The binder covers a surface of an Aeromonas Imm50 family immunity protein made mostly of strands and loops, where charged side chains lie among a few hydrophobic ones. The binding effects described here, like the structures, are computed predictions and not measurements.

Target sequence: MWFKNAIGNDKVKFMFDNELILSDMILVDFFIERQADLKLKFICRRLPAKIPKKWVVSNVRSFFLVVTFGDVFESEIIGRKYDFTCSPSIISAKDRSEIIINSGEFRLHCVSKFLTIESITACL

Starting binder, a 73-residue minibinder: MSSKLREDLAELKDLQEKMINAGIEIAELQKQLEKNPGDEELREKIEAKIRYFKYYYRLYQEEYNELKKLLQQ

Co-folded model of the target and the binder:
């Protein structure tokens, strides 16, 4: 589970029964915030097998995932940020979280102390 | 309200939420640790979340001090 040590990982437990795969996602944007935080926003078009009942009723077909890598101490970003499809590789450990994105000409590699799952919200 | 002030208040709120959520998770793990005091993995997890809390508390203090300067103008 890529979110094993992320703050806010209970969102994945309660909404998706701990099933959230990072494939066929759209990187909408990313921001460097405060001293050393990297925030990324994705659209997830692949719904998990279990989803909230309100999403079923509303015929939700995609959702936003917002994550923050806190206290970044290694980073490399090459290329332009904008809407493109990717399958990010994320791991979370107690004091080390890492994201790698390789998609066409865009490359992002970030290592931080912390990972936060900020929000998971339906695209309506 | 100025866009600068609105942005500063939103940042302060964001940092508070991170601290509160981490505190809740720490408290939940501490209850589990009481039931299994020798669980070293759990202790390390709690300590990591405390470091998370301290990082965002420091950022909160910095943002709060910036807000104070803005309000004194």
């Amino acid at each position: 589970m890529w979110f094993k040590n992320a703050i806010g990982n209970d969102k994945v437990k309660f909404m998706f029964d701990n099933e959230l795969i990072l494939s066929d996602m759209i990187l909408v944007d990313f921001f460097i915030e405060r001293q050393a935080d990297l925030k990324l926003k994705f659209i997830c078009r692949r719904l998990p097998a279990k989803i909230p009942k309100k999403w079923v009723v509303s015929n939700v077909r995609s959702f936003f995932l917002v994550v923050t890598f806190g206290d970044v101490f290694e980073s490399e970003i090459i290329g332009r940020k904008y809407d493109f499809t990717c399958s990010p590789s994320i791991i979370s450990a107690k004091d080390r979280s890492e994201i790698i994105i390789n998609s066409g000409e865009f490359r992002l590699h970030c290592v931080s102390k912390f990972l936060t799952i900020e929000s998971i919200t339906a695209c309506l | 309200m100025s866009s600068k002030l609105r942005e500063d208040l939103a940042e302060l709120k964001d940092l508070q939420e991170k601290m509160i959520n981490a505190g809740i998770e720490i408290a939940e793990l501490q209850k589990q640790l009481e039931k299994n005091p020798g669980d070293e993995e759990l202790r390390e997890k709690i300590e990591a979340k405390i470091r998370y809390f301290k990082y965002y508390y420091r950022l909160y203090q910095e943002e709060y001090n910036e807000l104070k300067k803005l309000l004194q103008q």

The binder's first helix runs past target Arg34, Glu118 and Ile7. Its second lies over target Lys94, Asp95, Phe114 and Asp37. Each mutant is made from the best design so far, called the reference, and compared with it. The starting binder is the first reference.

We begin with E41D, K45M and A48I on the second helix. Binder Ala48 rests on target Lys94, which Glu41 and Lys45 only graze. In our computational screen, this mutant is predicted to bind much more weakly. Ile48 still meets Lys94, but Asp41 and Met45 find no steady partner. The binder shifts, gaining backbone hydrogen bonds through Arg51 and Tyr52 while Asp14 and Leu15 leave target Arg34. That trade may be the cost.

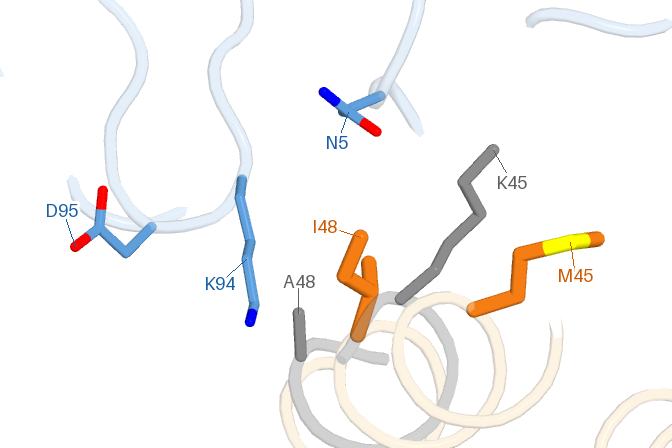
A48I and K45M near target Asn5, Lys94 and Asp95, with old side chains gray, new ones orange and target residues blue. Throughout, dashed lines are the polar contacts of just the one model drawn; the discussion ignores those that don't recur across predictions.

E11L and E25V change the first helix. Binder Glu11 forms a salt bridge with target Arg34, while Glu25 lies against target Ile7 and hydrogen-bonds to the Gly8 backbone. This variant is a drop, expected to bind far worse. Leu11 just brushes Arg34, and Val25 has no lasting contact. Hydrophobic side chains can supply neither the charge pair nor the hydrogen bond, a likely reason.

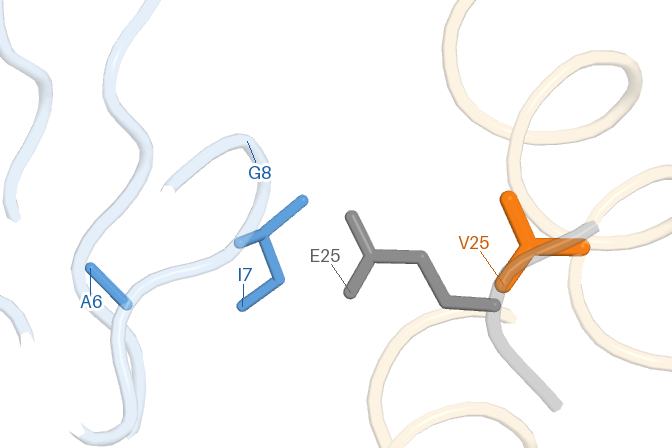
E25V beside target Ala6, Ile7 and Gly8.

The next mutant combines E25R, A48I and N65G. Binder Glu25 sits at target Ile7 and Gly8, Ala48 touches target Lys94, and Asn65 has no steady partner. As a variant of the reference, it is predicted to be a much weaker binder. The model cannot place it reliably, so contacts offer no explanation, although glycine generally destabilizes a helix.

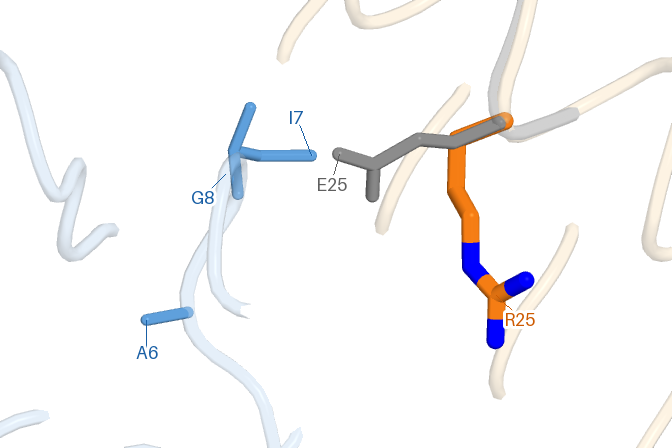
E25R laid onto the reference pose, near target Ala6, Ile7 and Gly8.

E25R is now paired with E47D. Binder Glu25 accepts its hydrogen bond from target Gly8, while Glu47 makes no regular target contact. Given these replacements, the mutant is expected to fall far short of the reference in binding. Its placement is again uncertain. Arginine cannot accept that hydrogen bond, making it a suspect in both mutants, but it is never tested alone.

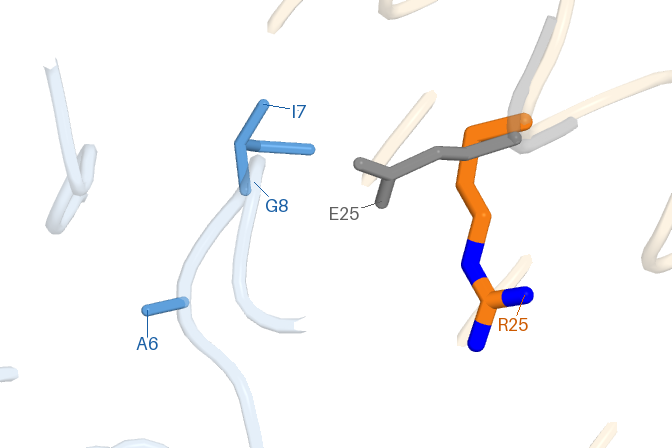
E25R with target Ala6, Ile7 and Gly8, overlaid on the reference pose.

D14Q, L15E and Y55H involve both helices. Binder Asp14 and Leu15 engage target Arg34. Tyr55 covers target Gly70, Asp71 and Phe114, hydrogen-bonding to Asp37 and the Asp71 backbone. In comparison to the reference, this mutant shows a predicted loss of affinity. Glu15 takes over the Arg34 salt bridge from position 14, and His55 keeps the hydrogen bonds but misses Gly70. The binder moves, and new salt bridges to target Asp10 and Asp71 apparently do not repay the contacts lost by binder Lys18 and Glu25.

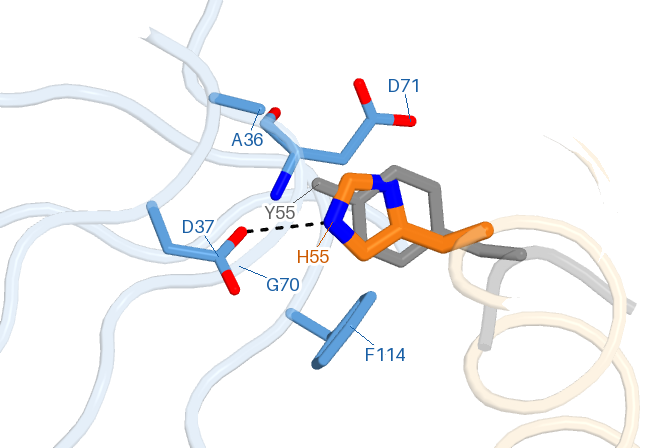
Y55H among target Ala36, Asp37, Gly70, Asp71 and Phe114.

D14Q returns with Y52S and E62K. Binder Asp14 pairs with target Arg34, and Glu62 has no settled contact. Tyr52 lies against target Ile7 and Phe114 and hydrogen-bonds to Thr116. In our screen, the combination is predicted to weaken binding greatly, and no dependable pose emerges. Serine keeps a hydroxyl but is probably too short to stand in for the tyrosine.

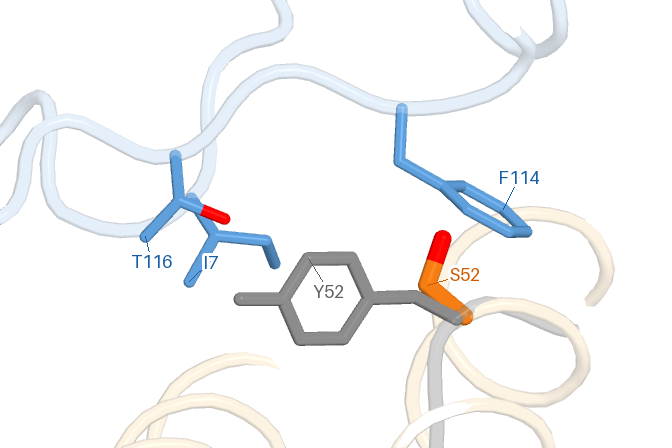
Y52S laid onto the reference pose, near target Ile7, Phe114 and Thr116.

In the R6Q and Y56K mutant, the replaced binder residues are Arg6, which has no steady partner, and Tyr56, which rests on target Asp37 and hydrogen-bonds to it. It is a drop, with far worse modelled binding. Lys56 does form a salt bridge with Asp37, but the pose changes. Binder Lys18 leaves target Glu118 and approaches the like-charged target Lys39. A complementary charge seems a poor substitute for the ring here.

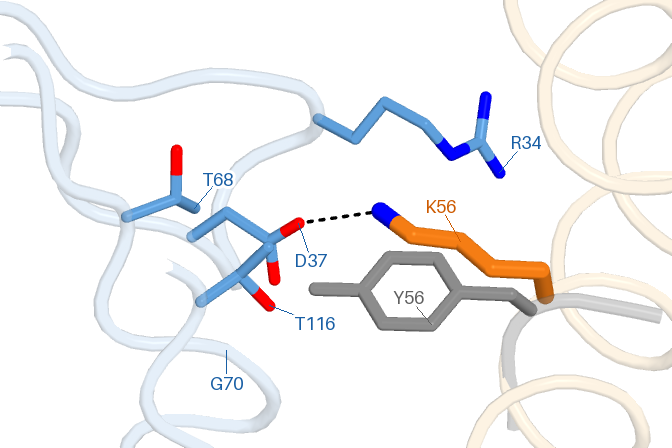
Y56K among target Arg34, Asp37, Thr68, Gly70 and Thr116.

L15K, E25Q and E41M come next. Binder Leu15 leans on target Arg34, Glu25 meets target Ile7 and Gly8, and Glu41 skims target Lys94. As a variant of the reference, this is predicted to be a far weaker binder. Lys15 pairs with target Glu33, while Gln25 and Met41 hold nothing steadily. The binder slides and Asp14 loses Arg34, perhaps because the new lysine disturbs that charged patch.

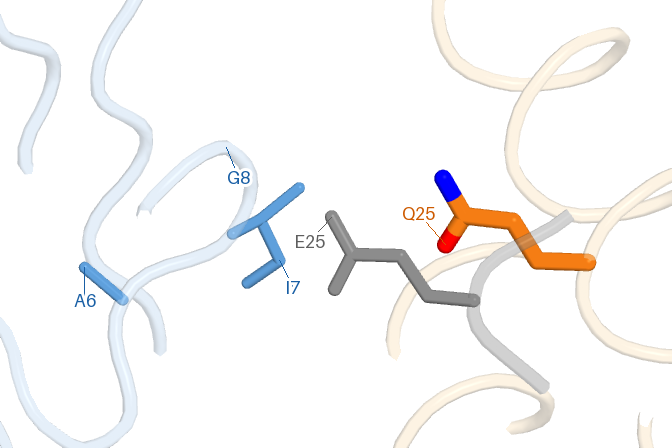
E25Q next to target Ala6, Ile7 and Gly8.

L15I and E62R replace the binder leucine on target Arg34 and a glutamate with no regular contact. Given the pair, binding is expected to fall short of the reference. Ile15 still rests on Arg34, and Arg62 hydrogen-bonds to its backbone, yet binder Glu25 lets go of target Ile7 and Gly8. The local contacts do not explain the decline.

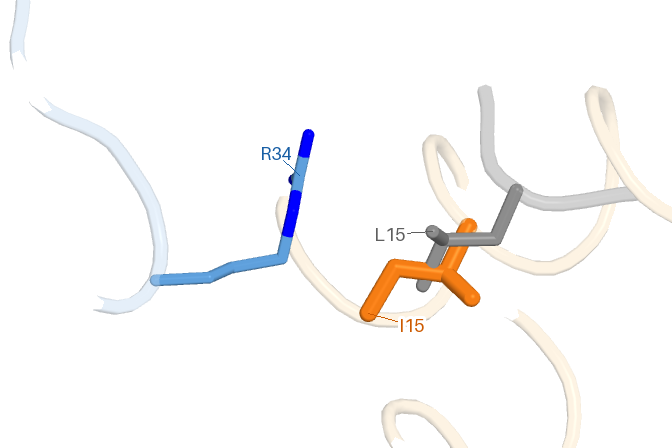
L15I against target Arg34.

D14K, E28Y and Y55L alter the binder's Asp14 salt bridge to target Arg34, the unengaged Glu28, and the Tyr55 ring between target Asp37 and Phe114. Compared with the reference, the mutant shows a large predicted loss of affinity. No trustworthy pose is found. Lys14 could repel Arg34, and Leu55 has no hydroxyl for Asp37, so either might contribute.

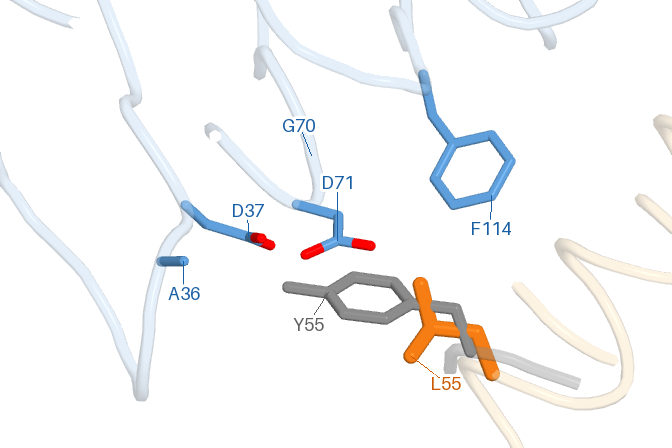
Y55L overlaid on the reference pose, with target Ala36, Asp37, Gly70, Asp71 and Phe114.

E41Q and R51T both lie on the second helix. Binder Glu41 lightly touches target Lys94, while Arg51 pairs with target Asp95 and lies on Phe114. Our computational screen predicts much weaker binding. Gln41 has no steady contact, and Thr51 keeps Phe114 but loses Asp95. The arginine probably matters for offering both a packing surface and a positive charge.

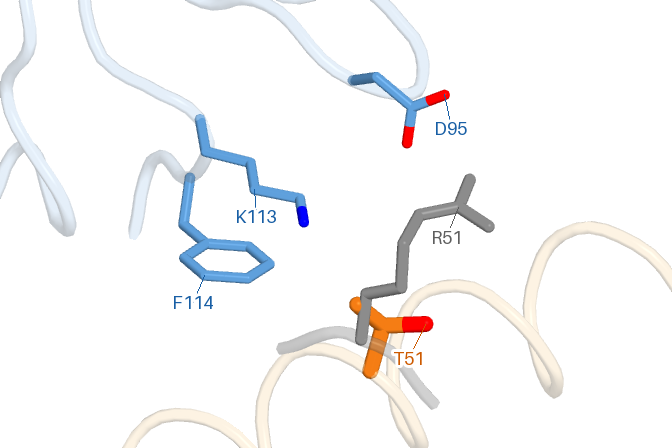
R51T near target Asp95, Lys113 and Phe114.

E11Y, D14Q and Y55K replace both binder acids paired with target Arg34, along with the tyrosine on target Gly70, Asp71 and Phe114. This variant is a drop, predicted to bind far worse. Its position on the target is unresolved. Removing the acids and the ring together plausibly loosens both helices.

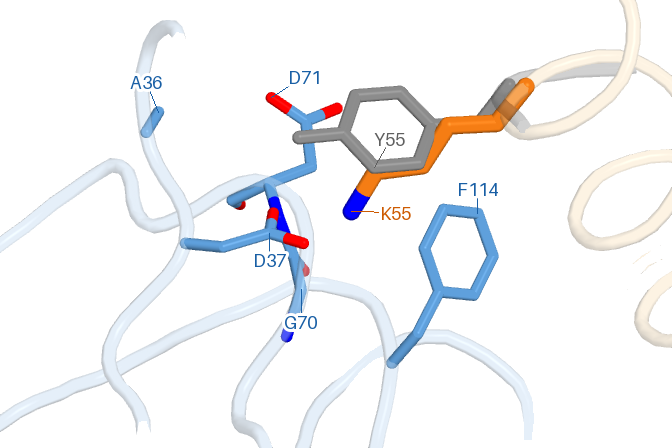
Y55K laid onto the reference pose, among target Ala36, Asp37, Gly70, Asp71 and Phe114.

A48G, Y52H and Y56F run along one face of the second helix. Binder Ala48 touches target Lys94, and Tyr52 and Tyr56 hydrogen-bond to target Thr116 and Asp37, respectively. As a variant of the reference, the mutant is a weaker binder in the prediction. Gly48 loses its contact, His52 stays on target Ile7 and Phe114, and Phe56 now meets Ile7. Both hydrogen bonds vanish and the first helix slips from target Arg34, suggesting that the hydroxyls help position the binder.

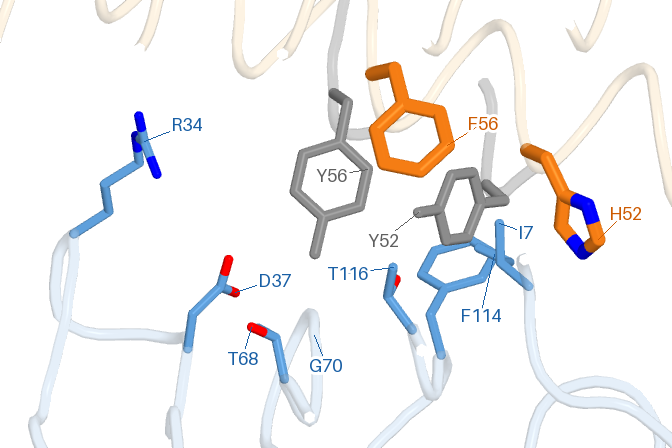
Y52H and Y56F with target Ile7, Arg34, Asp37, Thr68, Gly70, Phe114 and Thr116.

Next are K13A, A48F and K68V. Binder Ala48 touches only target Lys94, and neither lysine has a steady partner. Given these replacements, the mutant is expected to surpass the reference in binding, and all three are carried forward. Phe48 spreads across target Asn5, Lys94, Asp95 and Phe114, while Ala13 and Val68 remain unengaged. The ring likely fills space that alanine leaves open, though its effect is not isolated. The gain comes despite less packing on target Ile7 and Lys94 by other binder residues.

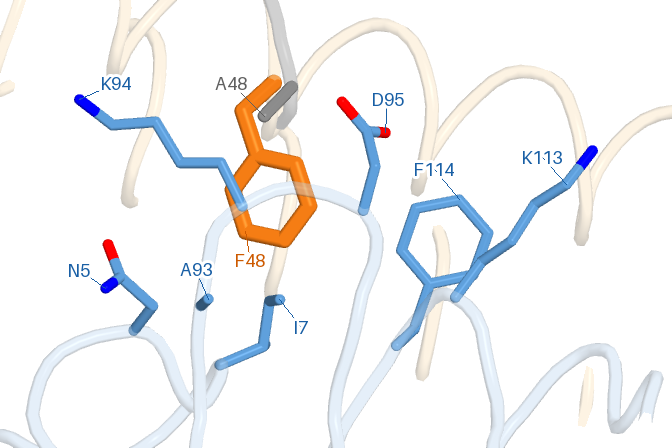
A48F among target Asn5, Ile7, Ala93, Lys94, Asp95, Lys113 and Phe114.

K45M and E62R are made on this new reference. Binder Lys45 grazes target Lys94, and Glu62 has no lasting contact. In comparison to the reference, the mutant shows a predicted gain in affinity and takes its place. Met45 settles against Lys94, binder Glu41 takes over the Lys94 salt bridge from Glu44, and Glu25 regains target Ile7. Arg62 only brushes target Arg34 and Gln35. Methionine may suit the hydrocarbon stem of Lys94 better than another lysine does. Both replacements appeared earlier in poorer mutants, so any benefit seems to depend on their company.

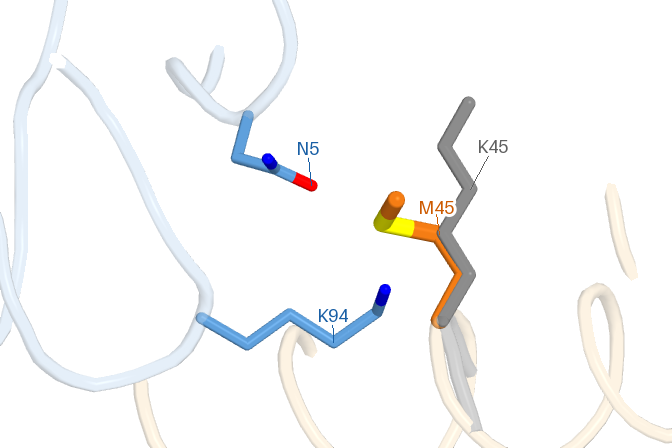
K45M beside target Asn5 and Lys94.

F48L, Y52W and R62K replace binder Phe48 on the patch around target Lys94, Tyr52 on target Ile7, Phe114 and Thr116, and the lightly engaged Arg62. In our screen, they are predicted to weaken binding greatly. Trp52 preserves the tyrosine's contacts, and Lys62 has none that last. Leu48 keeps target Asn5 and Phe114 and reaches Ile7, but gives up Lys94 and Asp95. Binder Glu25 and Glu41 also lose their partners. Poorer coverage by leucine is one possible cause.

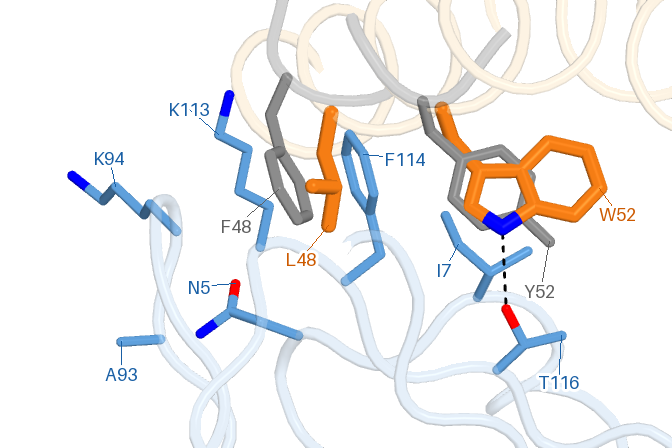
F48L and Y52W among target Asn5, Ile7, Ala93, Lys94, Lys113, Phe114 and Thr116.

E41D and F48I change the binder's salt bridge to target Lys94 and its ring spanning target Asn5, Lys94, Asp95 and Phe114. This variant is a drop, expected to bind far worse. Asp41 makes no steady contact, and Ile48 reaches only Asn5 and Lys94. Binder Glu44 resumes the salt bridge, but Met45 and Glu25 lose their holds. Both new side chains may simply be too short.

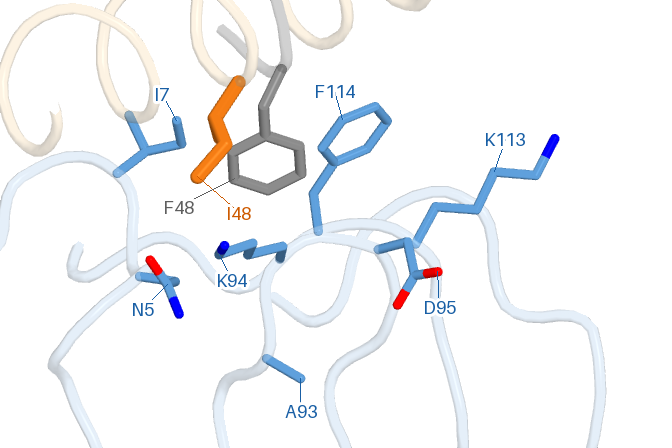
F48I among target Asn5, Ile7, Ala93, Lys94, Asp95, Lys113 and Phe114.

The best design overall carries K13A, K45M, A48F, E62R and K68V. It is predicted to bind far better than the starting binder, with a confidently modelled interface.

Final binder: MSSKLREDLAELADLQEKMINAGIEIAELQKQLEKNPGDEELREMIEFKIRYFKYYYRLYQREYNELVKLLQQ

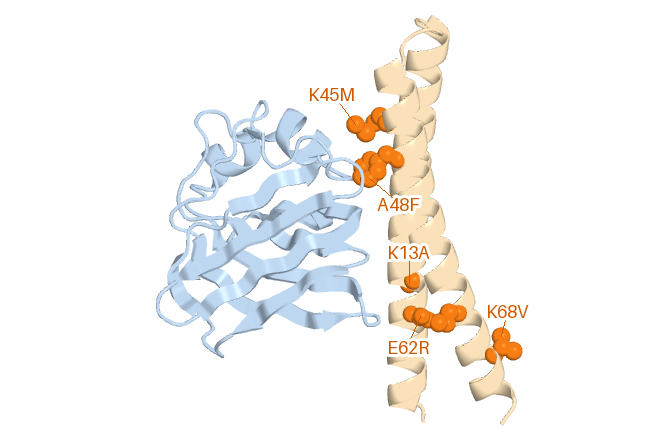
The final complex, with the target pale blue, the binder pale orange and side chains that differ from the start as orange spheres.

The predictions favor a row of aromatic side chains on the binder's second helix, although every replacement was tested in combination. Phe48 covers the patch from target Asn5 to Phe114. Tyr52, Tyr55 and Tyr56 add packing and hydrogen bonds to target Thr116, Asp37 and the Asp71 backbone. Beside them, the models favor Arg51 for target Asp95, and uncharged Met45 with a long acid, Glu41, for target Lys94.

On the first helix, they favor acids at positions 11 and 14 and leucine at 15 around target Arg34, Lys18 opposite target Glu118, and Glu25 at the target Gly8 backbone. Binder positions 13, 62 and 68 contribute little or no direct contact.

The predictions argue against glycine or branched aliphatic side chains at binder position 48, replacing the tyrosines, shortening Arg51, or removing the acids that face the target. In these models, a new salt bridge is no advantage when the binder shifts and gives up existing contacts to make it.